The target is UPF0102 protein HCG48_11590 from Cyanophyceae.

Target sequence: MSHPPPSGDFPAPRNADPGRAGEDLIARYLHAKGWQILHRRWRCRWGEIDVIALDPTGGTLPTPTLAFVEVKTRNRRSWDAGGLLALTPKKQAKLWKAAGLFLGQFPDFADYPCRFDLALVVREGTTLAIADYLPSAFEQ

Starting antibody Fv, numbered sequentially along each chain: VH: QVQLVQSGAEVKKPGSSVKVSCKASGGTFINLGDHWVRQAPGQGLEWIGRIRLLFGITNYNQKFKGRATITADKSTSTAYMELSSLRSEDTAVYYCARLVIIDGSEHFYWGQGTLVTVSS VL: QIQLTQSPSSLSASVGDRVTITCSASSSVSYIYWYQQKPGKAPKAWIYYTSRLQSGVPSRFSGSGSGTDYTLTISSLQPEDFATYYCQQYSSVPRTFGGGTKVEIK

Here is the predicted structure of the unmutated complex.
């Protein structure tokens, strides 16, 4: 059974939490593109998935796809030092295992194609901007 | 094209078990899961369950949970469905079906079916 | 669980007729799949994602619908189209099928 997307706006978190503002921005961005946001900060024994969303188009081909999105928020100076940081193989393996647990707990989504996306957010002062969105950022 | 070949017909007594195999051959594709569906004589289609081996998940129609076991062997490209505690109403053609992505399109390929007859 | 009700359960039609088969879901679904089955044969995938024809399916077939109400249409029935057609929902577990619509020659 599918979960309805949140209506309108996502509540802005008030707590100081590294990366939450970037995750909020990405969730709003994906929702504005017509994606259904299923979960935020979904936790299990293998770790946490920042955003889980259903892309109704699957990109250029009309194949609905379940996206497991990792959000990386960096200030401008950190970007100059590392640019686009790849996820480590250990982190990728944990994300794969976490996705499997998600599909086991939410079997209504278990027949969708799955992909792992990387969203890059740059912080400059109090301003956040989406630097890039990388669909299918890593493979199994 | 993907081809699915199932094991041969079986005649079983009530209370016994049956294990049907389904071997896949053909092209490279993204496998979204191996499904099992049955069709009793003169009746419609009934979903039994699914395994998605890469993610390590199985799901069953609650009607069959406890009696049906779906497994797969990636090295032989073979899925299996075992149904225990057979009753006469389990007489049906059992189909495997594989859901795949080819060229950005979903395809549901079906095996030829395996007749399981349960009689005393 | 989502129940799918197909109408009619059977119909008789002549070659050249326009045929419409309906599939109604007990609650909203995102997409419907359609299958063609001939006697003694396995089902064949026919239409996916409500309206997309599988490779090799003639263009006289079309699918449409949204929410709870879906249709399969054959614009000009041909002799090879006499079969039973099943719809299937893909949105929830258990995956369920409609009861089938048998299309017979008049």
């Amino acid at each position: 059974m599918s979960h309805p997307p949140p209506s309108g706006d996502f509540p802005a978190p008030r707590n100081a939490d590294p990366g939450r503002a970037g995750e909020d921005l990405i969730a709003r961005y994906l929702h504005a593109k017509g994606w259904q946001i299923l979960h935020r900060r979904w936790r299990c024994r293998w770790g946490e998935i920042d955003v889980i969303a259903l892309d109704p188009t699957g990109g250029t081909l009309p194949t609905p796809t379940l996206a497991f999105v990792e959000v990386k928020t960096r200030n401008r100076r950190s970007w100059d030092a590392g640019g686009l940081l790849a996820l480590t193989p250990k982190k990728q393996a944990k994300l794969w295992k976490a996705a499997g647990l998600f599909l086991g707990q939410f079997p209504d989504f278990a027949d969708y194609p799955c992909r792992f996306d990387l969203a890059l957010v740059v912080r400059e002062g109090t301003t956040l901007a989406i630097a890039d969105y990388l669909p299918s950022a890593f493979e199994q | 094209q993907v081809q699915l070949v199932q094991s041969g017909a079986e005649v079983k007594k009530p209370g016994s078990s049956v294990k049907v195999s389904c071997k896949a051959s053909g092209g490279t594709f993204i496998n979204l899961g191996d499904h099992w569906v049955r069709q009793a004589p003169g009746q419609g289609l009934e979903w039994i369950g699914r395994i998605r081996l890469l993610f390590g998940i199985t799901n069953y129609n609650q009607k069959f949970k406890g009696r049906a076991t779906i497994t797969a062997d990636k090295s032989t490209s073979t899925a299996y469905m075992e149904l225990s505690s057979l009753r006469s109403e389990d007489t049906a053609v059992y189909y495997c079906a594989r859901l795949v992505i080819i060229d950005g399109s979903e395809h549901f390929y079906w095996g030829q079916g395996t007749l399981v007859t349960v009689s005393s | 669980q989502i129940q799918l009700t197909q109408s009619p359960s059977s119909l008789s039609a002549s070659v050249g007729d326009r045929v419409t088969i309906t599939c109604s879901a007990s609650s909203s679904v995102s997409y419907i799949y359609w299958y063609q089955q001939k006697p003694g044969k396995a089902p064949k995938a026919w239409i996916y994602y409500t309206s997309r024809l599988q490779s090799g399916v003639p263009s006289r077939f079309s699918g449409s619908g949204s929410g709870t109400d879906y249709t399969l249409t054959i614009s000009s029935l041909q002799p090879e189209d006499f079969a039973t057609y099943y719809c299937q929902q893909y949105s929830s577990v258990p995956r369920t099928f409609g009861g089938g619509t048998k299309v017979e020659i008049k």

All structures and binding effects described here are computed predictions, not laboratory measurements.

The first candidate combines heavy-chain I57V with light-chain Y90F. The isoleucine rests against target L103, while the tyrosine only grazes target D111. For this pair, the predicted binding verdict is strongly favorable, and it becomes the parent sequence. V57 meets target helix residues G100, L103 and G104, F90 packs against target D111, and light-chain Y31 shifts from target P64 to Y112. Trimming a carbon and a hydroxyl may allow a closer fit, though neither edit can be credited alone.

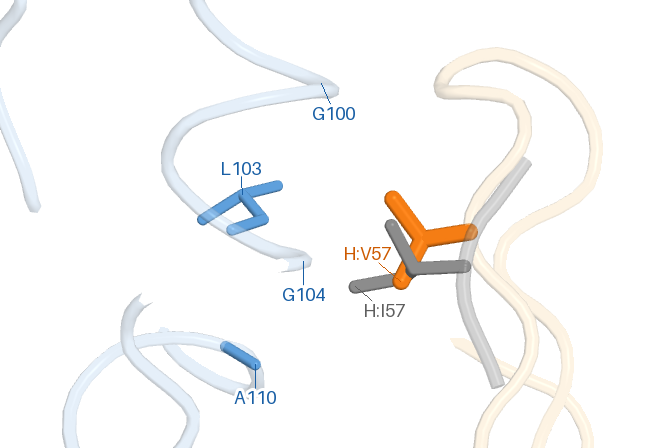
Heavy-chain I57V, with the old side chain gray, the new one orange, and target G100, L103, G104 and A110 blue. In every panel, a dashed line is a polar contact in that particular model; the text counts only contacts that most of the models share.

The next candidate carries heavy-chain R52F and light-chain Y49W. The arginine hydrogen-bonds to the backbone of target A110 and Y112, and the tyrosine lies against target T63 and P64. The modelled interface is likely far worse than that of the parent sequence. No reliable pose emerges, but phenylalanine's side chain cannot donate the arginine's hydrogen bonds, which may contribute.

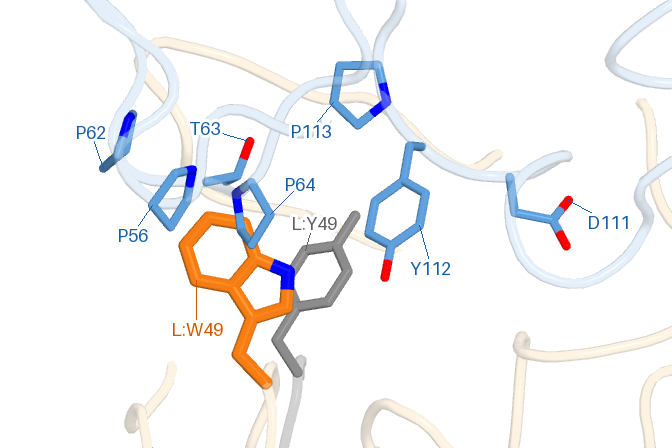
Light-chain Y49W overlaid on the parent pose, with target P56, P62–P64 and D111–P113.

Heavy-chain R52Y and S105L replace that same arginine and a serine that brushes target P62. Under this variant, interaction with the target is expected to be heavily disfavored. The pose is uncertain, and this pair alone cannot apportion the loss.

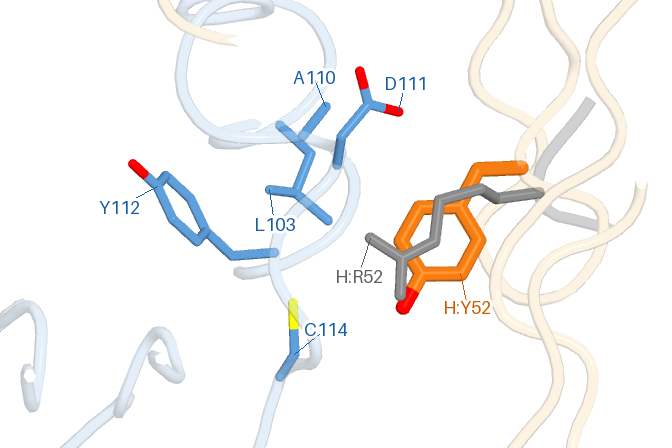
Heavy-chain R52Y with target L103, A110, D111, Y112 and C114.

Heavy-chain R52Y then comes by itself. In the calculation, it appears to compromise binding severely. There is again no dependable pose, but this edit suffices for a large loss. A single hydroxyl on a rigid ring probably cannot replace a flexible, charged side chain that bonds to two backbone sites.

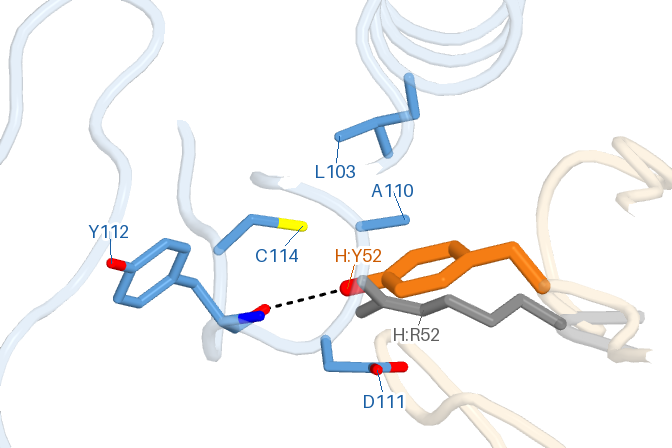
Heavy-chain R52Y alone, with target L103, A110, D111, Y112 and C114.

Another candidate joins heavy-chain G104T to light-chain F90W. The glycine skims target L61 and P62, and the phenylalanine packs against target D111. When these edits enter the parent sequence, predicted binding is greatly weakened. Both add bulk, but without a trustworthy pose, crowding is only a conjecture.

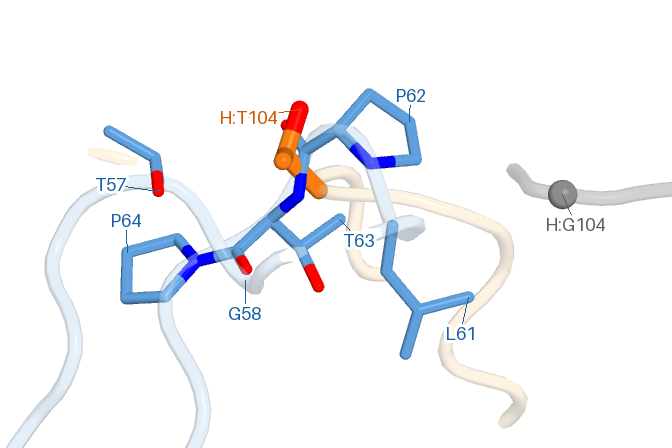
Heavy-chain G104T overlaid on the parent pose, with target T57, G58 and L61–P64.

Heavy-chain G104Y changes the same glycine, alongside light-chain R95Y. That arginine forms a salt bridge with target D111 and a hydrogen bond to the backbone of target P107. In silico, the pair should lower affinity sharply. The new contacts are unresolved, although a neutral tyrosine cannot keep the salt bridge, a plausible cost.

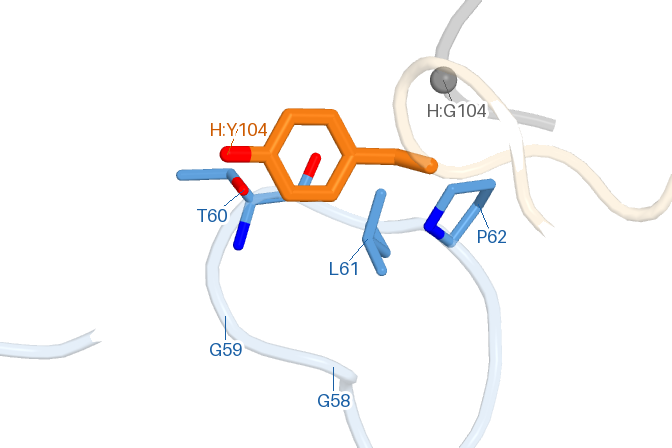
Heavy-chain G104Y overlaid on the parent pose, with target G58–P62.

Heavy-chain R50N replaces the other arginine paired with target D111, which also leans on target A110. Here the computed binding verdict is unfavorable. N50 scarcely reaches D111 and no longer packs against A110, suggesting that both length and positive charge matter at this position.

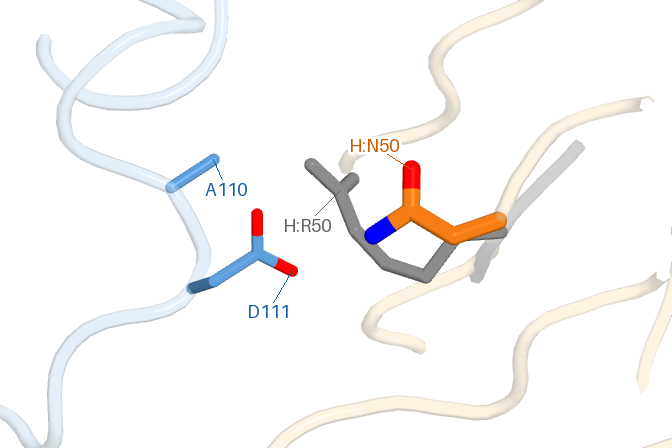
Heavy-chain R50N with target A110 and D111.

Light-chain R52F and S91M follow. This arginine hydrogen-bonds to the backbone of target P62, while the serine has only marginal contact with target D108. The predicted interface is likely worse than that of the parent sequence. F52 packs against P62, M91 remains at the fringe of D108, and heavy-chain I101 picks up target L61. The added packing may not repay the lost hydrogen bond, though the methionine could also contribute.

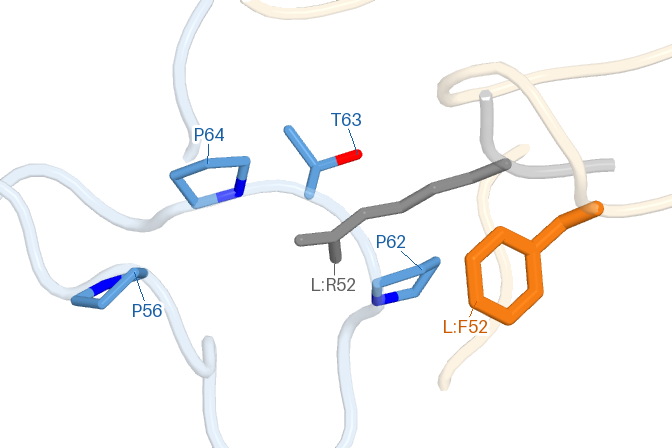
Light-chain R52F with target P56, P62, T63 and P64.

Heavy-chain L54E alters a residue whose backbone hydrogen-bonds to target W96. With this edit, interaction with the target is predicted to be favored, and the candidate becomes the parent sequence. E54 only grazes W96, so the local contacts do not explain the gain. Elsewhere, heavy-chain N59 and I101 gain contact with target P107 and P62, respectively, and light-chain R95 with target D108, perhaps because the antibody settles differently.

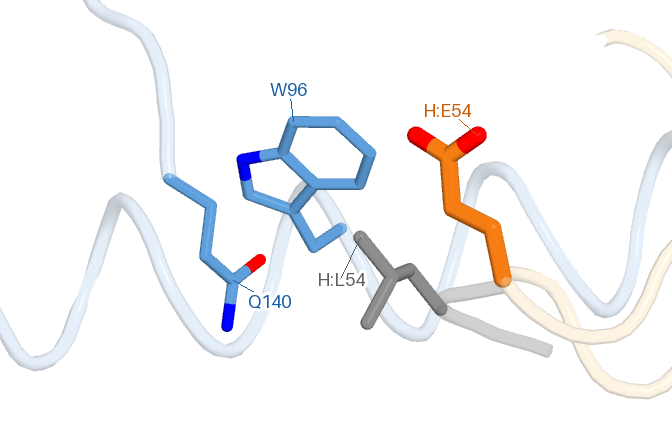
Heavy-chain L54E with target W96 and Q140.

Light-chain R95I removes the arginine that salt-bridges target D111 and now also packs against target D108 and bonds to its backbone. As modelled, the edit appears to compromise binding. I95 retains just a glancing contact with D111, heavy-chain I101 leaves target P62, and light-chain Y31 returns from target Y112 to P64. A short hydrocarbon side chain seems a poor partner for this acidic loop.

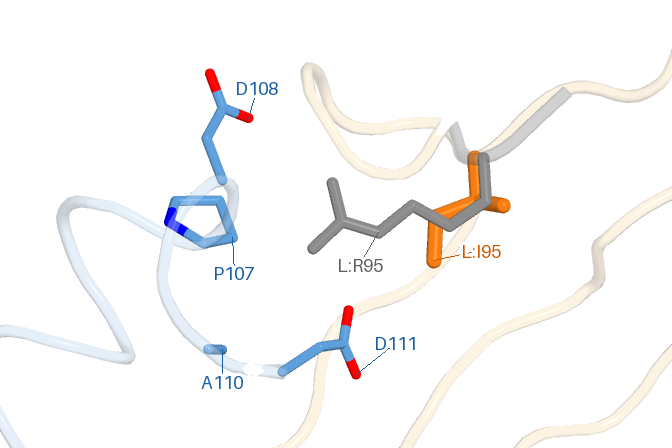
Light-chain R95I with target P107, D108, A110 and D111.

Heavy-chain H35Y and E54I replace a histidine hydrogen-bonded to target D111 and the glutamate beside target W96. When both are introduced, computed binding is much weaker. Y35 bonds to and packs against D111, and I54 rests on W96, but heavy-chain V57 loses target L103 and G104, and heavy-chain N59 loses target P107. The local gains may come at the price of displacing neighbors.

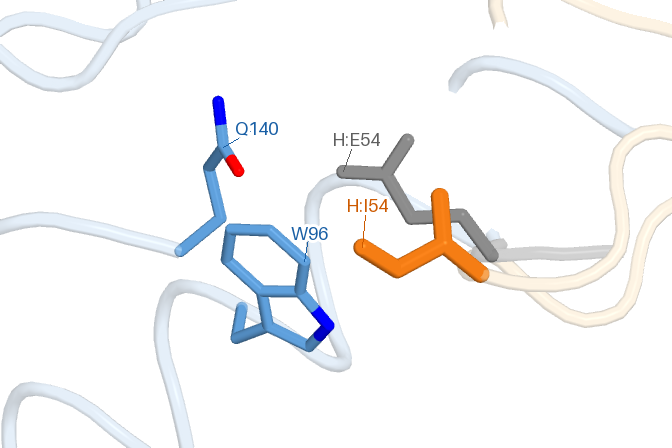
Heavy-chain E54I with target W96 and Q140.

Light-chain V93R and R95T move an arginine along the third light-chain loop. V93 contacts target P107 and bonds through its backbone to target D108, while R95 engages target D108 and D111. In silico, these edits should reduce affinity greatly. No pose is secure, but an arginine at 93 apparently does not make up for removing the one at 95.

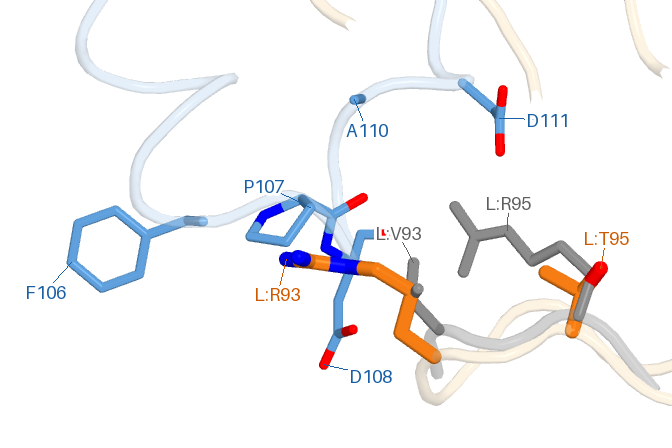
Light-chain V93R and R95T overlaid on the parent pose, with target F106–D108, A110 and D111.

The next candidate has heavy-chain F55W and G104N. The phenylalanine sits among target W96, A99, G100, L103 and C114, and the glycine brushes target P62. The predicted verdict on binding is favorable, and both edits join the parent sequence. W55 keeps those contacts except A99 and adds a hydrogen bond to the W96 backbone, while N104 lightly touches target T60 and P62. Heavy-chain R52 gains target L103, and heavy-chain V57 loses target G104. An indole, offering both a broad nonpolar face and a hydrogen-bond donor, plausibly suits this patch, although neither edit is tested alone.

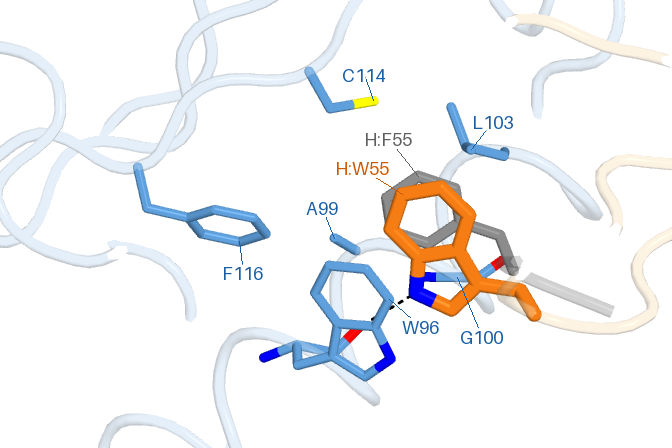
Heavy-chain F55W with target W96, A99, G100, L103, C114 and F116.

Heavy-chain L32Y and R52M change a leucine lying on target P113 and the arginine bonded to the backbone of target A110 and Y112. The computed interface is likely much poorer than that of the parent sequence. Y32 covers target Y112 and P113, and M52 packs against target L103 and A110, but both backbone bonds vanish. Heavy-chain L99 gains target D111, whereas heavy-chain V57 loses target L103 and light-chain R95 loses target D108. As with the aromatic replacements at heavy-chain 52, the missing hydrogen bonds are a likely cause.

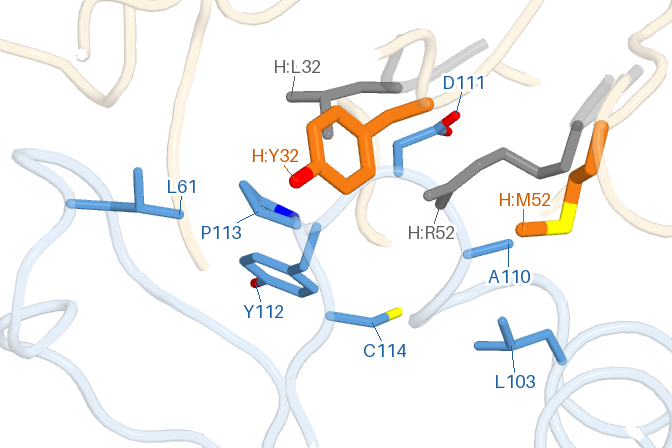
Heavy-chain L32Y and R52M with target L61, L103 and A110–C114.

Heavy-chain H35G replaces the histidine hydrogen-bonded to target D111. Under this variant, interaction is expected to be strongly disfavored. G35 makes no stable target contact, heavy-chain N59 loses target P107, light-chain V93 loses its bond to target D108, and heavy-chain I101 slips from target P62 to L61. The histidine probably helps position the surrounding loops as well as holding D111.

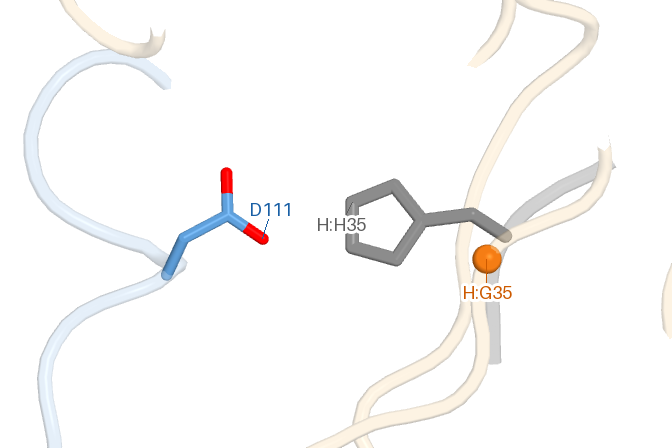
Heavy-chain H35G with target D111.

The best candidate overall carries heavy-chain L54E, F55W, I57V and G104N with light-chain Y90F. It is predicted to bind far better than the starting antibody, and its interface is modelled with confidence.

Final sequence: VH: QVQLVQSGAEVKKPGSSVKVSCKASGGTFINLGDHWVRQAPGQGLEWIGRIRLEWGVTNYNQKFKGRATITADKSTSTAYMELSSLRSEDTAVYYCARLVIIDNSEHFYWGQGTLVTVSS VL: QIQLTQSPSSLSASVGDRVTITCSASSSVSYIYWYQQKPGKAPKAWIYYTSRLQSGVPSRFSGSGSGTDYTLTISSLQPEDFATYYCQQFSSVPRTFGGGTKVEIK

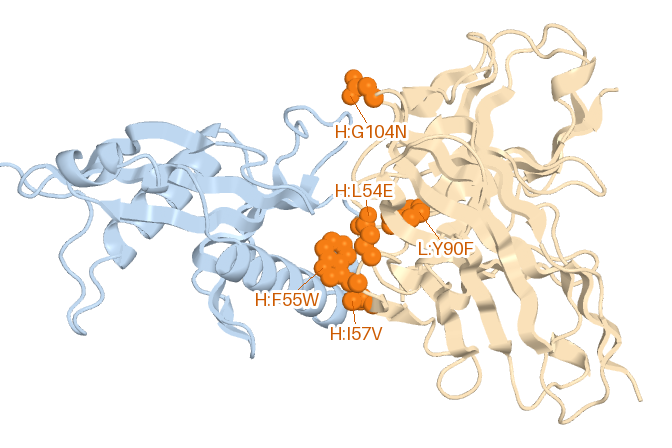
The final complex, with the target pale blue, the antibody pale orange, and side chains that differ from the start as orange spheres.

The predictions favor a binder that surrounds target D111 with charged and polar partners: arginines at heavy-chain 50 and light-chain 95, and histidine at heavy-chain 35. They also favor arginine at heavy-chain 52 to hold the adjacent target backbone at A110 and Y112. Along the target helix from W96 to L103, the preferred heavy-chain combination is glutamate at 54, tryptophan at 55 and a compact valine at 57. Nonpolar and aromatic side chains complete the interface, with heavy-chain L32 and I101 on target P113, and light-chain Y49, F90 and V93 on target P64, D111 and P107, respectively. The predictions argue against trading salt bridges or hydrogen bonds to the target backbone for hydrophobic packing, and against adding local contacts that cost neighboring residues their fit.